Mutating an antibody Fv against ribosomal silencing factor RsfS

The surface covered by our antibody Fv spanned a loop, several strands and a helical patch of RsfS, a ribosomal silencing factor from Bacillota. Every structure and binding effect here was predicted by a model, and none was measured in an experiment.

The target was: MENLAKFVKSLDEKHAEDIVVLDMQNHSPIYDYMIITTAKNDRLAQGIIRELKDLEGTTDLTLKHIEGAHHAEWVLADFGTIVVHVFTPETRLEYNLEKLWADVPRVNIEGMLV

The starting antibody was: VH: QVQLQESGPGLVKPSETLSLTCTVSGFSVSSHGLHWVRQAPGKGLEWLGVINTKGKTFYNTPFTSRLTISVDTSKNQFSLKLSSVTAADTAVYYCARQEGTYFDHWGQGTLVTVSS VL: EIVLTQSPDFQSVTPKEKVTITCRASQSIFEKLHWYQQKPDQSPKLLIKHASTLESGIPSRFSGSGSGTDFTLTINSLEAEDAATYYCQQYFTHPATFGQGTKLEIK

The predicted pose of the binder on its target:
Amino acid sequence: MENLAKFVKSLDEKHAEDIVVLDMQNHSPIYDYMIITTAKNDRLAQGIIRELKDLEGTTDLTLKHIEGAHHAEWVLADFGTIVVHVFTPETRLEYNLEKLWADVPRVNIEGMLV
Amino acid sequence: QVQLQESGPGLVKPSETLSLTCTVSGFSVSSHGLHWVRQAPGKGLEWLGVINTKGKTFYNTPFTSRLTISVDTSKNQFSLKLSSVTAADTAVYYCARQEGTYFDHWGQGTLVTVSS
Amino acid sequence: EIVLTQSPDFQSVTPKEKVTITCRASQSIFEKLHWYQQKPDQSPKLLIKHASTLESGIPSRFSGSGSGTDFTLTINSLEAEDAATYYCQQYFTHPATFGQGTKLEIK
């Protein structure tokens, strides 16, 4: 939970939009939380990716790998127990991870943003 | 050097419990997700379940009522118990180590035959 | 659950030929599709991870491609020791699943 709040705060401060957090703990043996968010354009996506890399210094999580960074239409940043998906708006609609995981509980992130 | 090795009885009678142990070396059982996969003779690979680094288990749907996976950290082992076996449970049983979403290391497998 | 469908089920091949095996996922799994080789009486061996990344120690004649739902394993210039059964696998979503396998035999 402390690590999750740091991720959500960092994404919000970097202008990631429509942040959704899925509680994966009873649905995946791999991830505790999946964060899905939107970057309006490639420059914002790159800024978000750079900020996520800096979270290694403020959490006890290590960045394992990043997928998709070349085109920035979608980027997956894998921190082991937390995974972050950053999409452009059209690509988020196309892949629709929220529908794939429709039965997974969402985390209320309002308290993490205050 | 990472190694996994299955052990247990090669013959089990119908309706009894199949029990296997995987002994690992080169890493701690608590550092990776640990899986059981089986393969009936002449057939494909069938995933059974996993115990993750937090000790939580996830089972494939057909096995949820019969399968137990557990870990013994002091012996660096994890185990499988499959209850109420039938001939359909005859297979080679593999243990495997998870890295990310793939299995980077496998045991050599052990054949378990369910027969009267 | 995500169904992985391989094609073909079986192929008889000549050494030095190019061989292509496909795997189709019933839903998008990004690049989280992995390939294994299983030789007779052996355990599976990881060949390719994340659709296209070759595992250390695997010969460069093996390659993989694809993302989303359609994936391909390619063997450029097949060698006799490549006679085996090949499986694709995912654990993007619970439960983990394997394709049904593709058996390659040498003519």

Antibody residues carry H: for the heavy chain or L: for the light chain, and target residues have no prefix. Numbering is sequential along each chain rather than by an antibody scheme.

1. We began with H:Asn52 to Val, which was predicted to be strongly unfavorable. The asparagine, in CDR-H2, had rested against Pro29 in the target's loop. With valine the model found no reliable placement for the antibody, perhaps because a branched, nonpolar side chain suited that spot poorly.

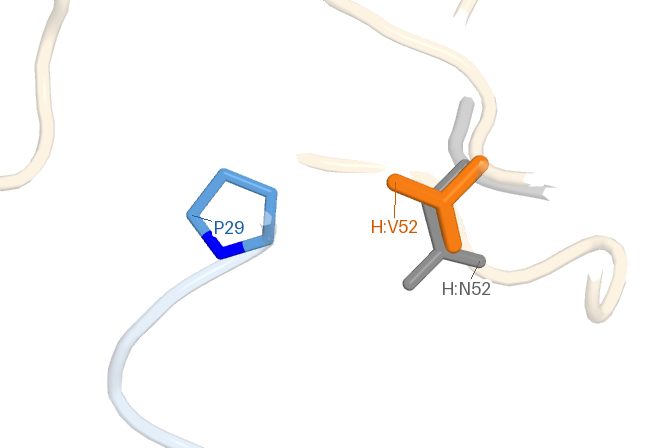
H:Asn52 to Val beside Pro29, with the old side chain gray, the new one orange and target residues blue. Here and below, any dashes link polar atoms that lie close in one sampled model; the text counts only contacts that most of the models share.

2. For this binder, H:Asn52 to Trp was predicted to hinder binding severely. Again no trustworthy complex emerged. Two hydrophobic replacements of very different sizes had failed, suggesting that this place beside Pro29 needed something small and polar.

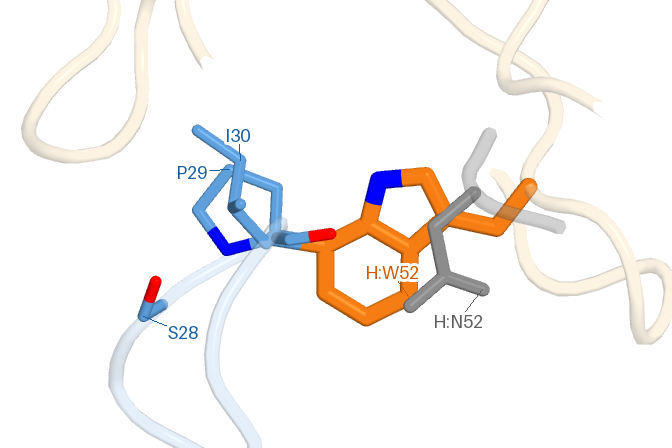
H:Asn52 to Trp, with Ser28, Pro29 and Ile30.

3. Next came H:Gly100 to Ala with L:Tyr91 to Trp; relative to the best design so far, still the original, predicted binding deteriorated sharply. The CDR-H3 glycine had grazed Ile30, while the CDR-L3 tyrosine lay against Pro29 and Ile30. Added bulk may have crowded the loop, but the new complex was too uncertain to tell.

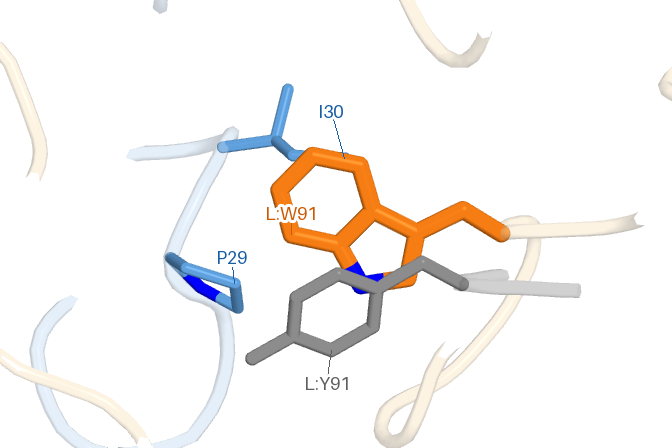
L:Tyr91 to Trp, with Pro29 and Ile30.

4. Pairing L:Phe30 to Glu with L:Tyr91 to Phe was computed to be highly unfavorable. In CDR-L1, L:Phe30 had nestled among Trp74, His85, Phe87, Tyr95 and Leu97, and the variant could not be placed reliably. Burying a charge in that largely aromatic pocket was probably costly, though the two mutations were not separated.

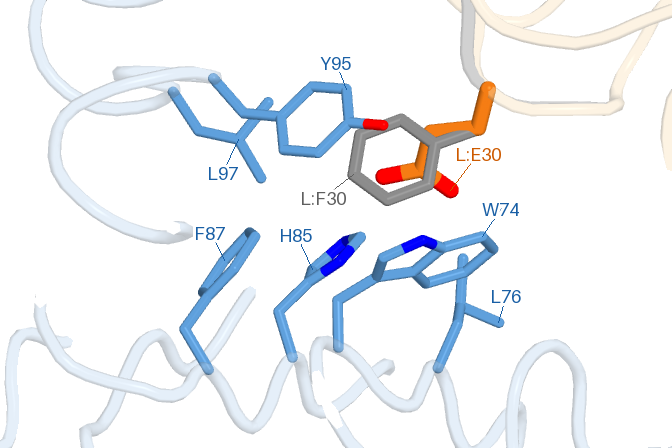
L:Phe30 to Glu, laid onto the earlier pose, with Trp74, His85, Phe87 and Tyr95.

5. H:Gly100 to Gln was predicted to help binding, and it was carried forward. Where glycine had only brushed Ile30, glutamine also reached lightly to Lys64, His65 and Asp78. A long, neutral, polar side chain plausibly suited those polar strand residues, although such faint contacts explained little.

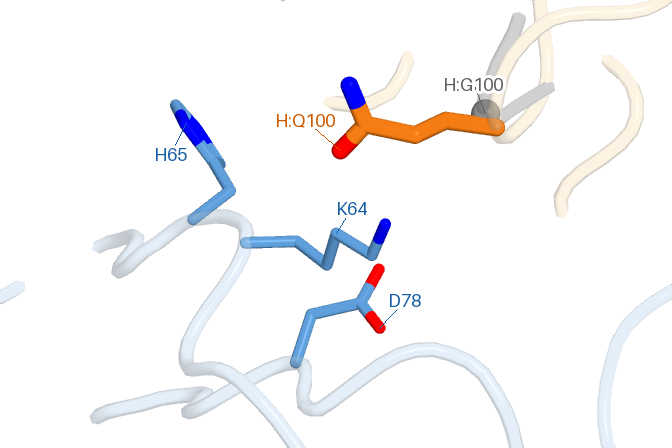
H:Gly100 to Gln, with Lys64, His65 and Asp78.

6. With H:Gln98 to Thr and L:Tyr91 to Leu, predicted binding improved greatly over the best design so far, and both were kept. The CDR-H3 threonine gave up glutamine's contact with Ile30, while leucine settled on Ile30 instead of the tyrosine's partner, Pro29. Elsewhere, H:Gln100 gained a hydrogen bond to the Gly80 backbone, L:Phe92 met Trp101, and H:Asn52 lost its packing on Pro29. The two smaller side chains may have let the interface seat better, but neither could be credited alone.

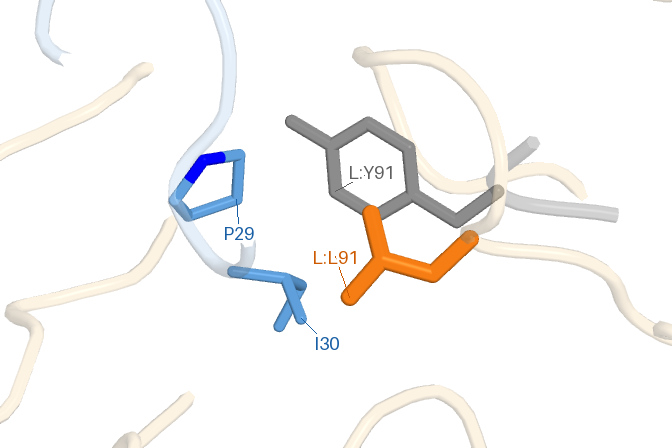
L:Tyr91 to Leu, with Pro29 and Ile30.

7. L:Phe92 to Tyr, in CDR-L3, was modelled as favorable and joined the design. The ring stayed against Met34 and Trp101, and the added hydroxyl formed a hydrogen bond with His85, a likely source of the gain. L:Lys32 also gained a hydrogen bond to Tyr31 and L:His94 met Pro29, while H:Gln100 let go of Gly80.

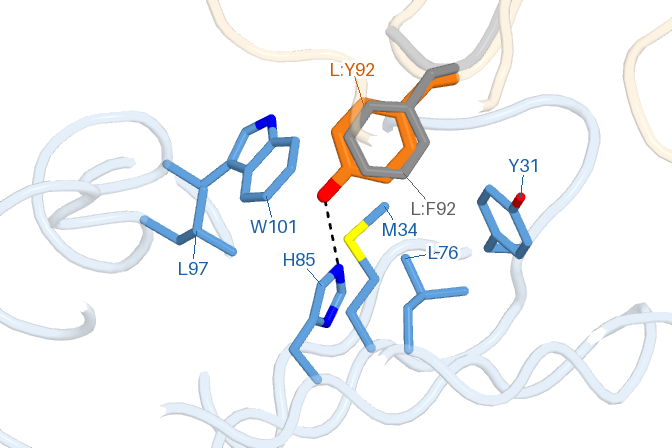
L:Phe92 to Tyr, with Met34, His85 and Trp101.

8. Together, H:Val50 to Lys and H:Phe58 to Tyr were expected to hinder binding greatly. Both CDR-H2 residues had touched Pro29, with the phenylalanine also lying along Asn26, His27 and Ser28. No dependable structure resulted. A charge forced against proline was one plausible cause, but the new hydroxyl could not be excluded.

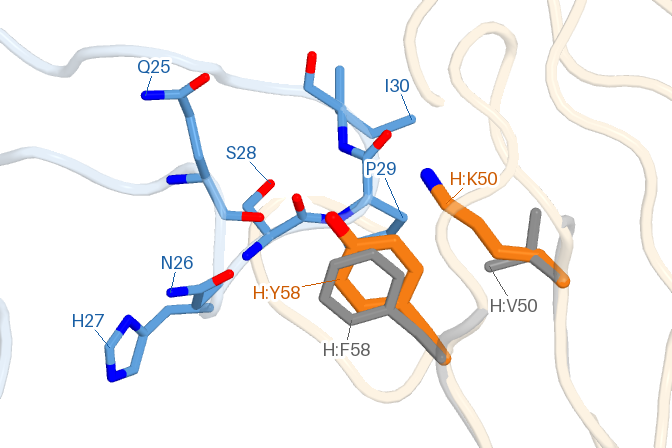
H:Val50 to Lys and H:Phe58 to Tyr, laid onto the earlier pose, with Gln25 through Ile30.

9. After L:Lys32 to Gln, predicted binding persisted about unchanged, so lysine stayed. This CDR-L1 residue had formed salt bridges with Glu67 and Asp78, bonded to Tyr31 and touched Leu76; glutamine held only Glu67, by packing and a hydrogen bond. A new salt bridge from H:Glu99 to Lys64, and hydrogen bonds from H:Gln100 to Asp78 and Gly80, may have compensated.

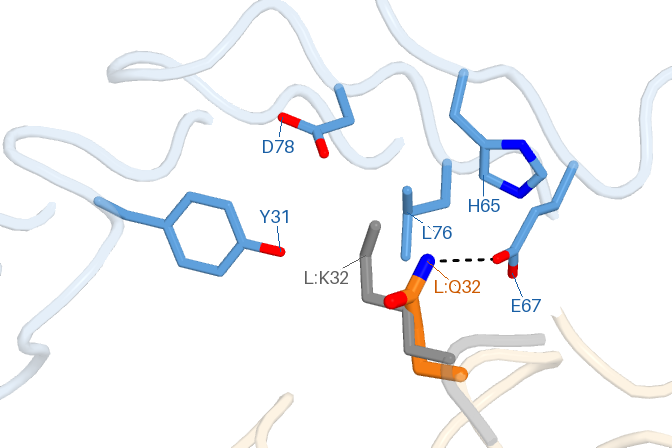
L:Lys32 to Gln, with Tyr31, Glu67 and Asp78.

10. L:Phe30 to Leu with L:Ala96 to Leu was very unfavorable in the prediction. L:Leu30 still reached Trp74 and Leu76 but lost His85, Phe87, Tyr95 and Leu97. Position L:96, in CDR-L3, had no lasting target contact before or after. An underfilled pocket seemed the likelier cause, though an indirect effect of L:Leu96 remained possible.

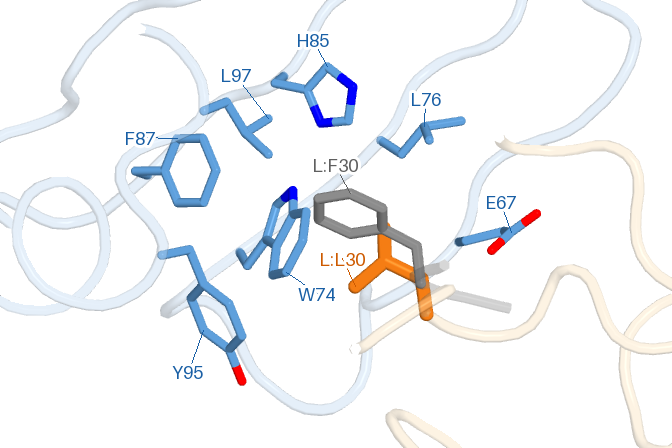
L:Phe30 to Leu, with Trp74, Leu76, Phe87 and Tyr95.

11. For this binder, L:Glu31 to Ile was predicted to hinder binding. The CDR-L1 glutamate had sat near the like-charged Glu67, yet made backbone-mediated hydrogen bonds with Glu67 and Gly68. Isoleucine kept only the packing on Glu67 and Trp74, and neighboring L:Lys32 lost its links to Glu67 and Tyr31. Those losses apparently outweighed any relief of repulsion and a new hydrogen bond from L:His50 to His65.

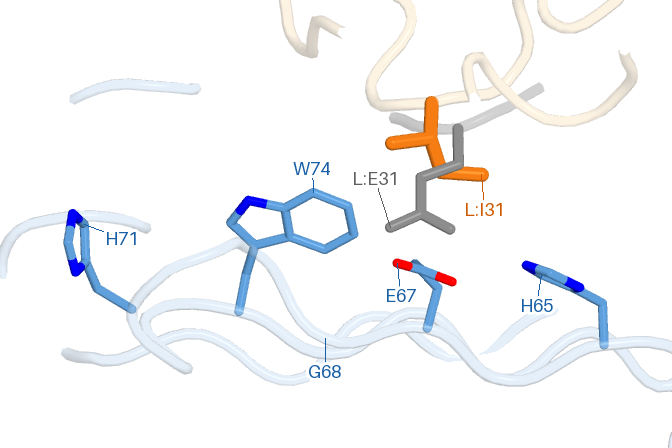
L:Glu31 to Ile, with Glu67, Gly68 and Trp74.

12. We then came to L:Phe30 to Asn; against the best design so far, computed binding deteriorated steeply. The model could no longer settle on a complex. This mutation isolated the position, and suggested that a small polar amide could not replace a ring among Trp74, Phe87 and Tyr95.

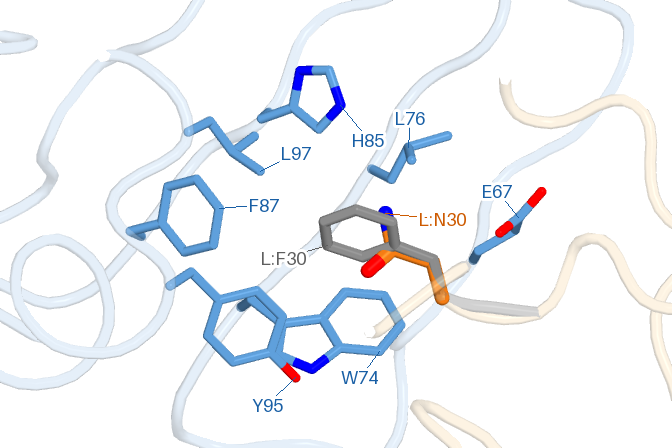
L:Phe30 to Asn, laid onto the earlier pose, with Trp74, Phe87 and Tyr95.

13. L:Lys32 to Leu had essentially no predicted effect and was not kept. Leucine retained Leu76 but gave up the salt bridges and the bond to Tyr31, while H:Glu99 and H:Gln100 gained the same contacts as in step 9. The positive charge therefore appeared dispensable.

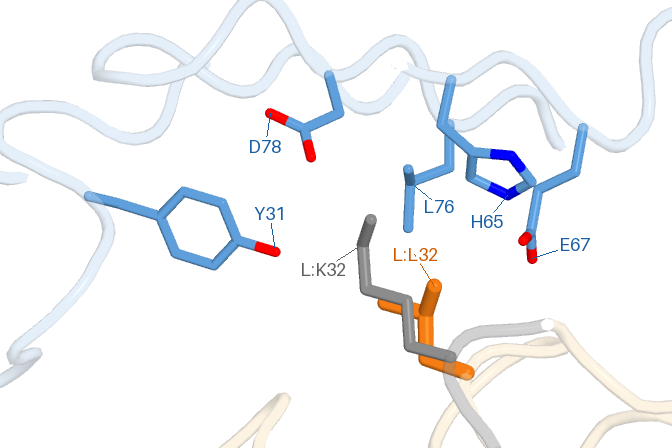
L:Lys32 to Leu, with Glu67, Leu76 and Asp78.

14. L:Phe30 to Leu with L:Leu91 to Phe was modelled as hindering binding severely. L:Phe91 touched Pro29 and Ile30 as leucine had, but L:Leu30 held only Trp74 and Tyr95. As in step 10, the contacts pointed toward a poorly filled pocket without clearing the partner mutation.

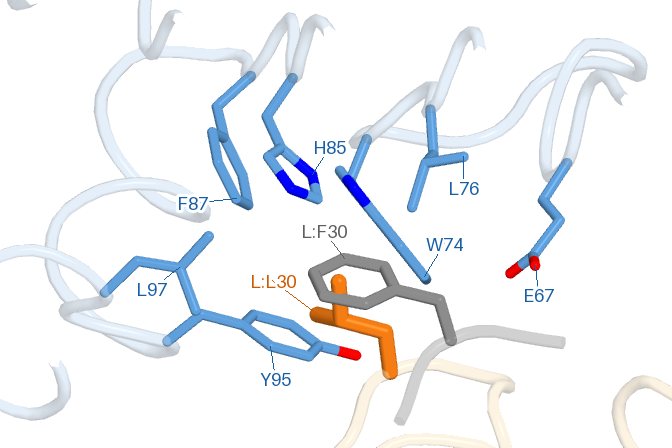
L:Phe30 to Leu, with Trp74, His85, Tyr95 and Leu97.

15. With H:Val50 to Tyr and L:Glu31 to His, expected binding fell far below the best design so far. No credible placement was found. Tyrosine may have crowded Pro29, where valine had fitted, and histidine may have disrupted the bonds to Glu67 and Gly68.

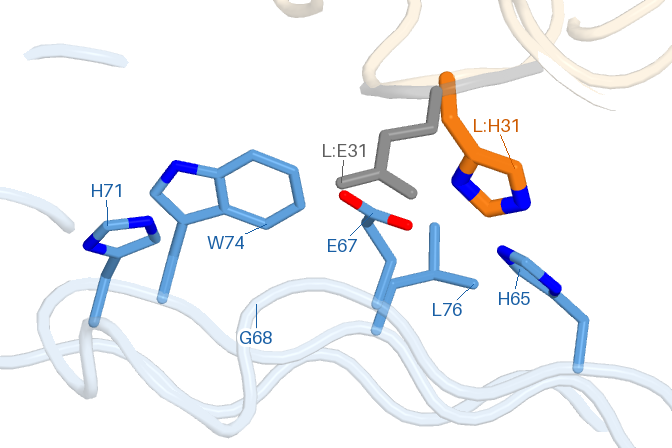
L:Glu31 to His, with Glu67, Gly68 and Trp74.

16. L:Ser28 to Gly had no appreciable effect in the prediction, and serine remained. Its packing against Tyr95 faded to a glancing touch with glycine, suggesting that this CDR-L1 contact contributed little.

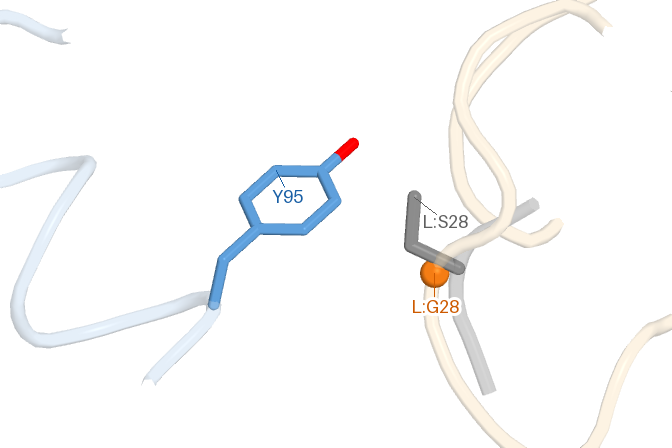
L:Ser28 to Gly, with Tyr95.

17. For this binder, H:Lys56 to Gln with H:Phe58 to Asn was predicted to hinder binding greatly. The lysine had formed hydrogen bonds with Asn26 and the Gln25 backbone, while the ring covered Asn26 through Pro29. The variant gave no reliable complex, probably because CDR-H2 lost much of its hold on that loop.

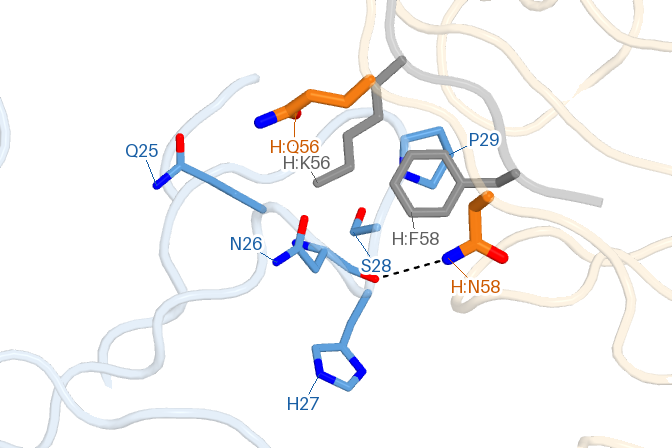
H:Lys56 to Gln and H:Phe58 to Asn, with Gln25 through Pro29.

The best design overall came from step 7 and was predicted to bind far better than the start. It carried H:Gln98 to Thr, H:Gly100 to Gln, L:Tyr91 to Leu and L:Phe92 to Tyr.

Its sequence was: VH: QVQLQESGPGLVKPSETLSLTCTVSGFSVSSHGLHWVRQAPGKGLEWLGVINTKGKTFYNTPFTSRLTISVDTSKNQFSLKLSSVTAADTAVYYCARTEQTYFDHWGQGTLVTVSS VL: EIVLTQSPDFQSVTPKEKVTITCRASQSIFEKLHWYQQKPDQSPKLLIKHASTLESGIPSRFSGSGSGTDFTLTINSLEAEDAATYYCQQLYTHPATFGQGTKLEIK

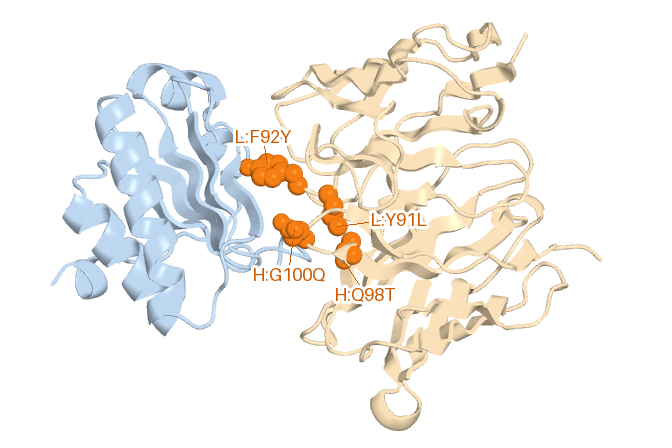
The final complex, with the target pale blue, the antibody pale orange and the mutated side chains as orange spheres.

So what did this target want from a binder? Most clearly, the predictions favored phenylalanine at L:30, filling the pocket of Trp74, Leu76, His85, Phe87, Tyr95 and Leu97. Nearby, they favored tyrosine at L:92, which combined ring packing with a hydrogen bond to His85, and a hydrogen-bonding glutamate at L:31. Around Pro29 and Ile30, they preferred a small polar asparagine at H:52, bonded to the Pro29 backbone, and leucine at L:91 paired with threonine at H:98. Glutamine at H:100 added polar reach toward Lys64.

The predictions also supported keeping compact H:Val50, hydrogen-bonding H:Lys56 and aromatic H:Phe58, although these were changed only in double mutants. Positions L:28 and L:32 tolerated what was tried. The changes to avoid were smaller or polar residues at L:30, hydrophobic ones at H:52 or L:31 and, less certainly, added bulk or charge against Pro29.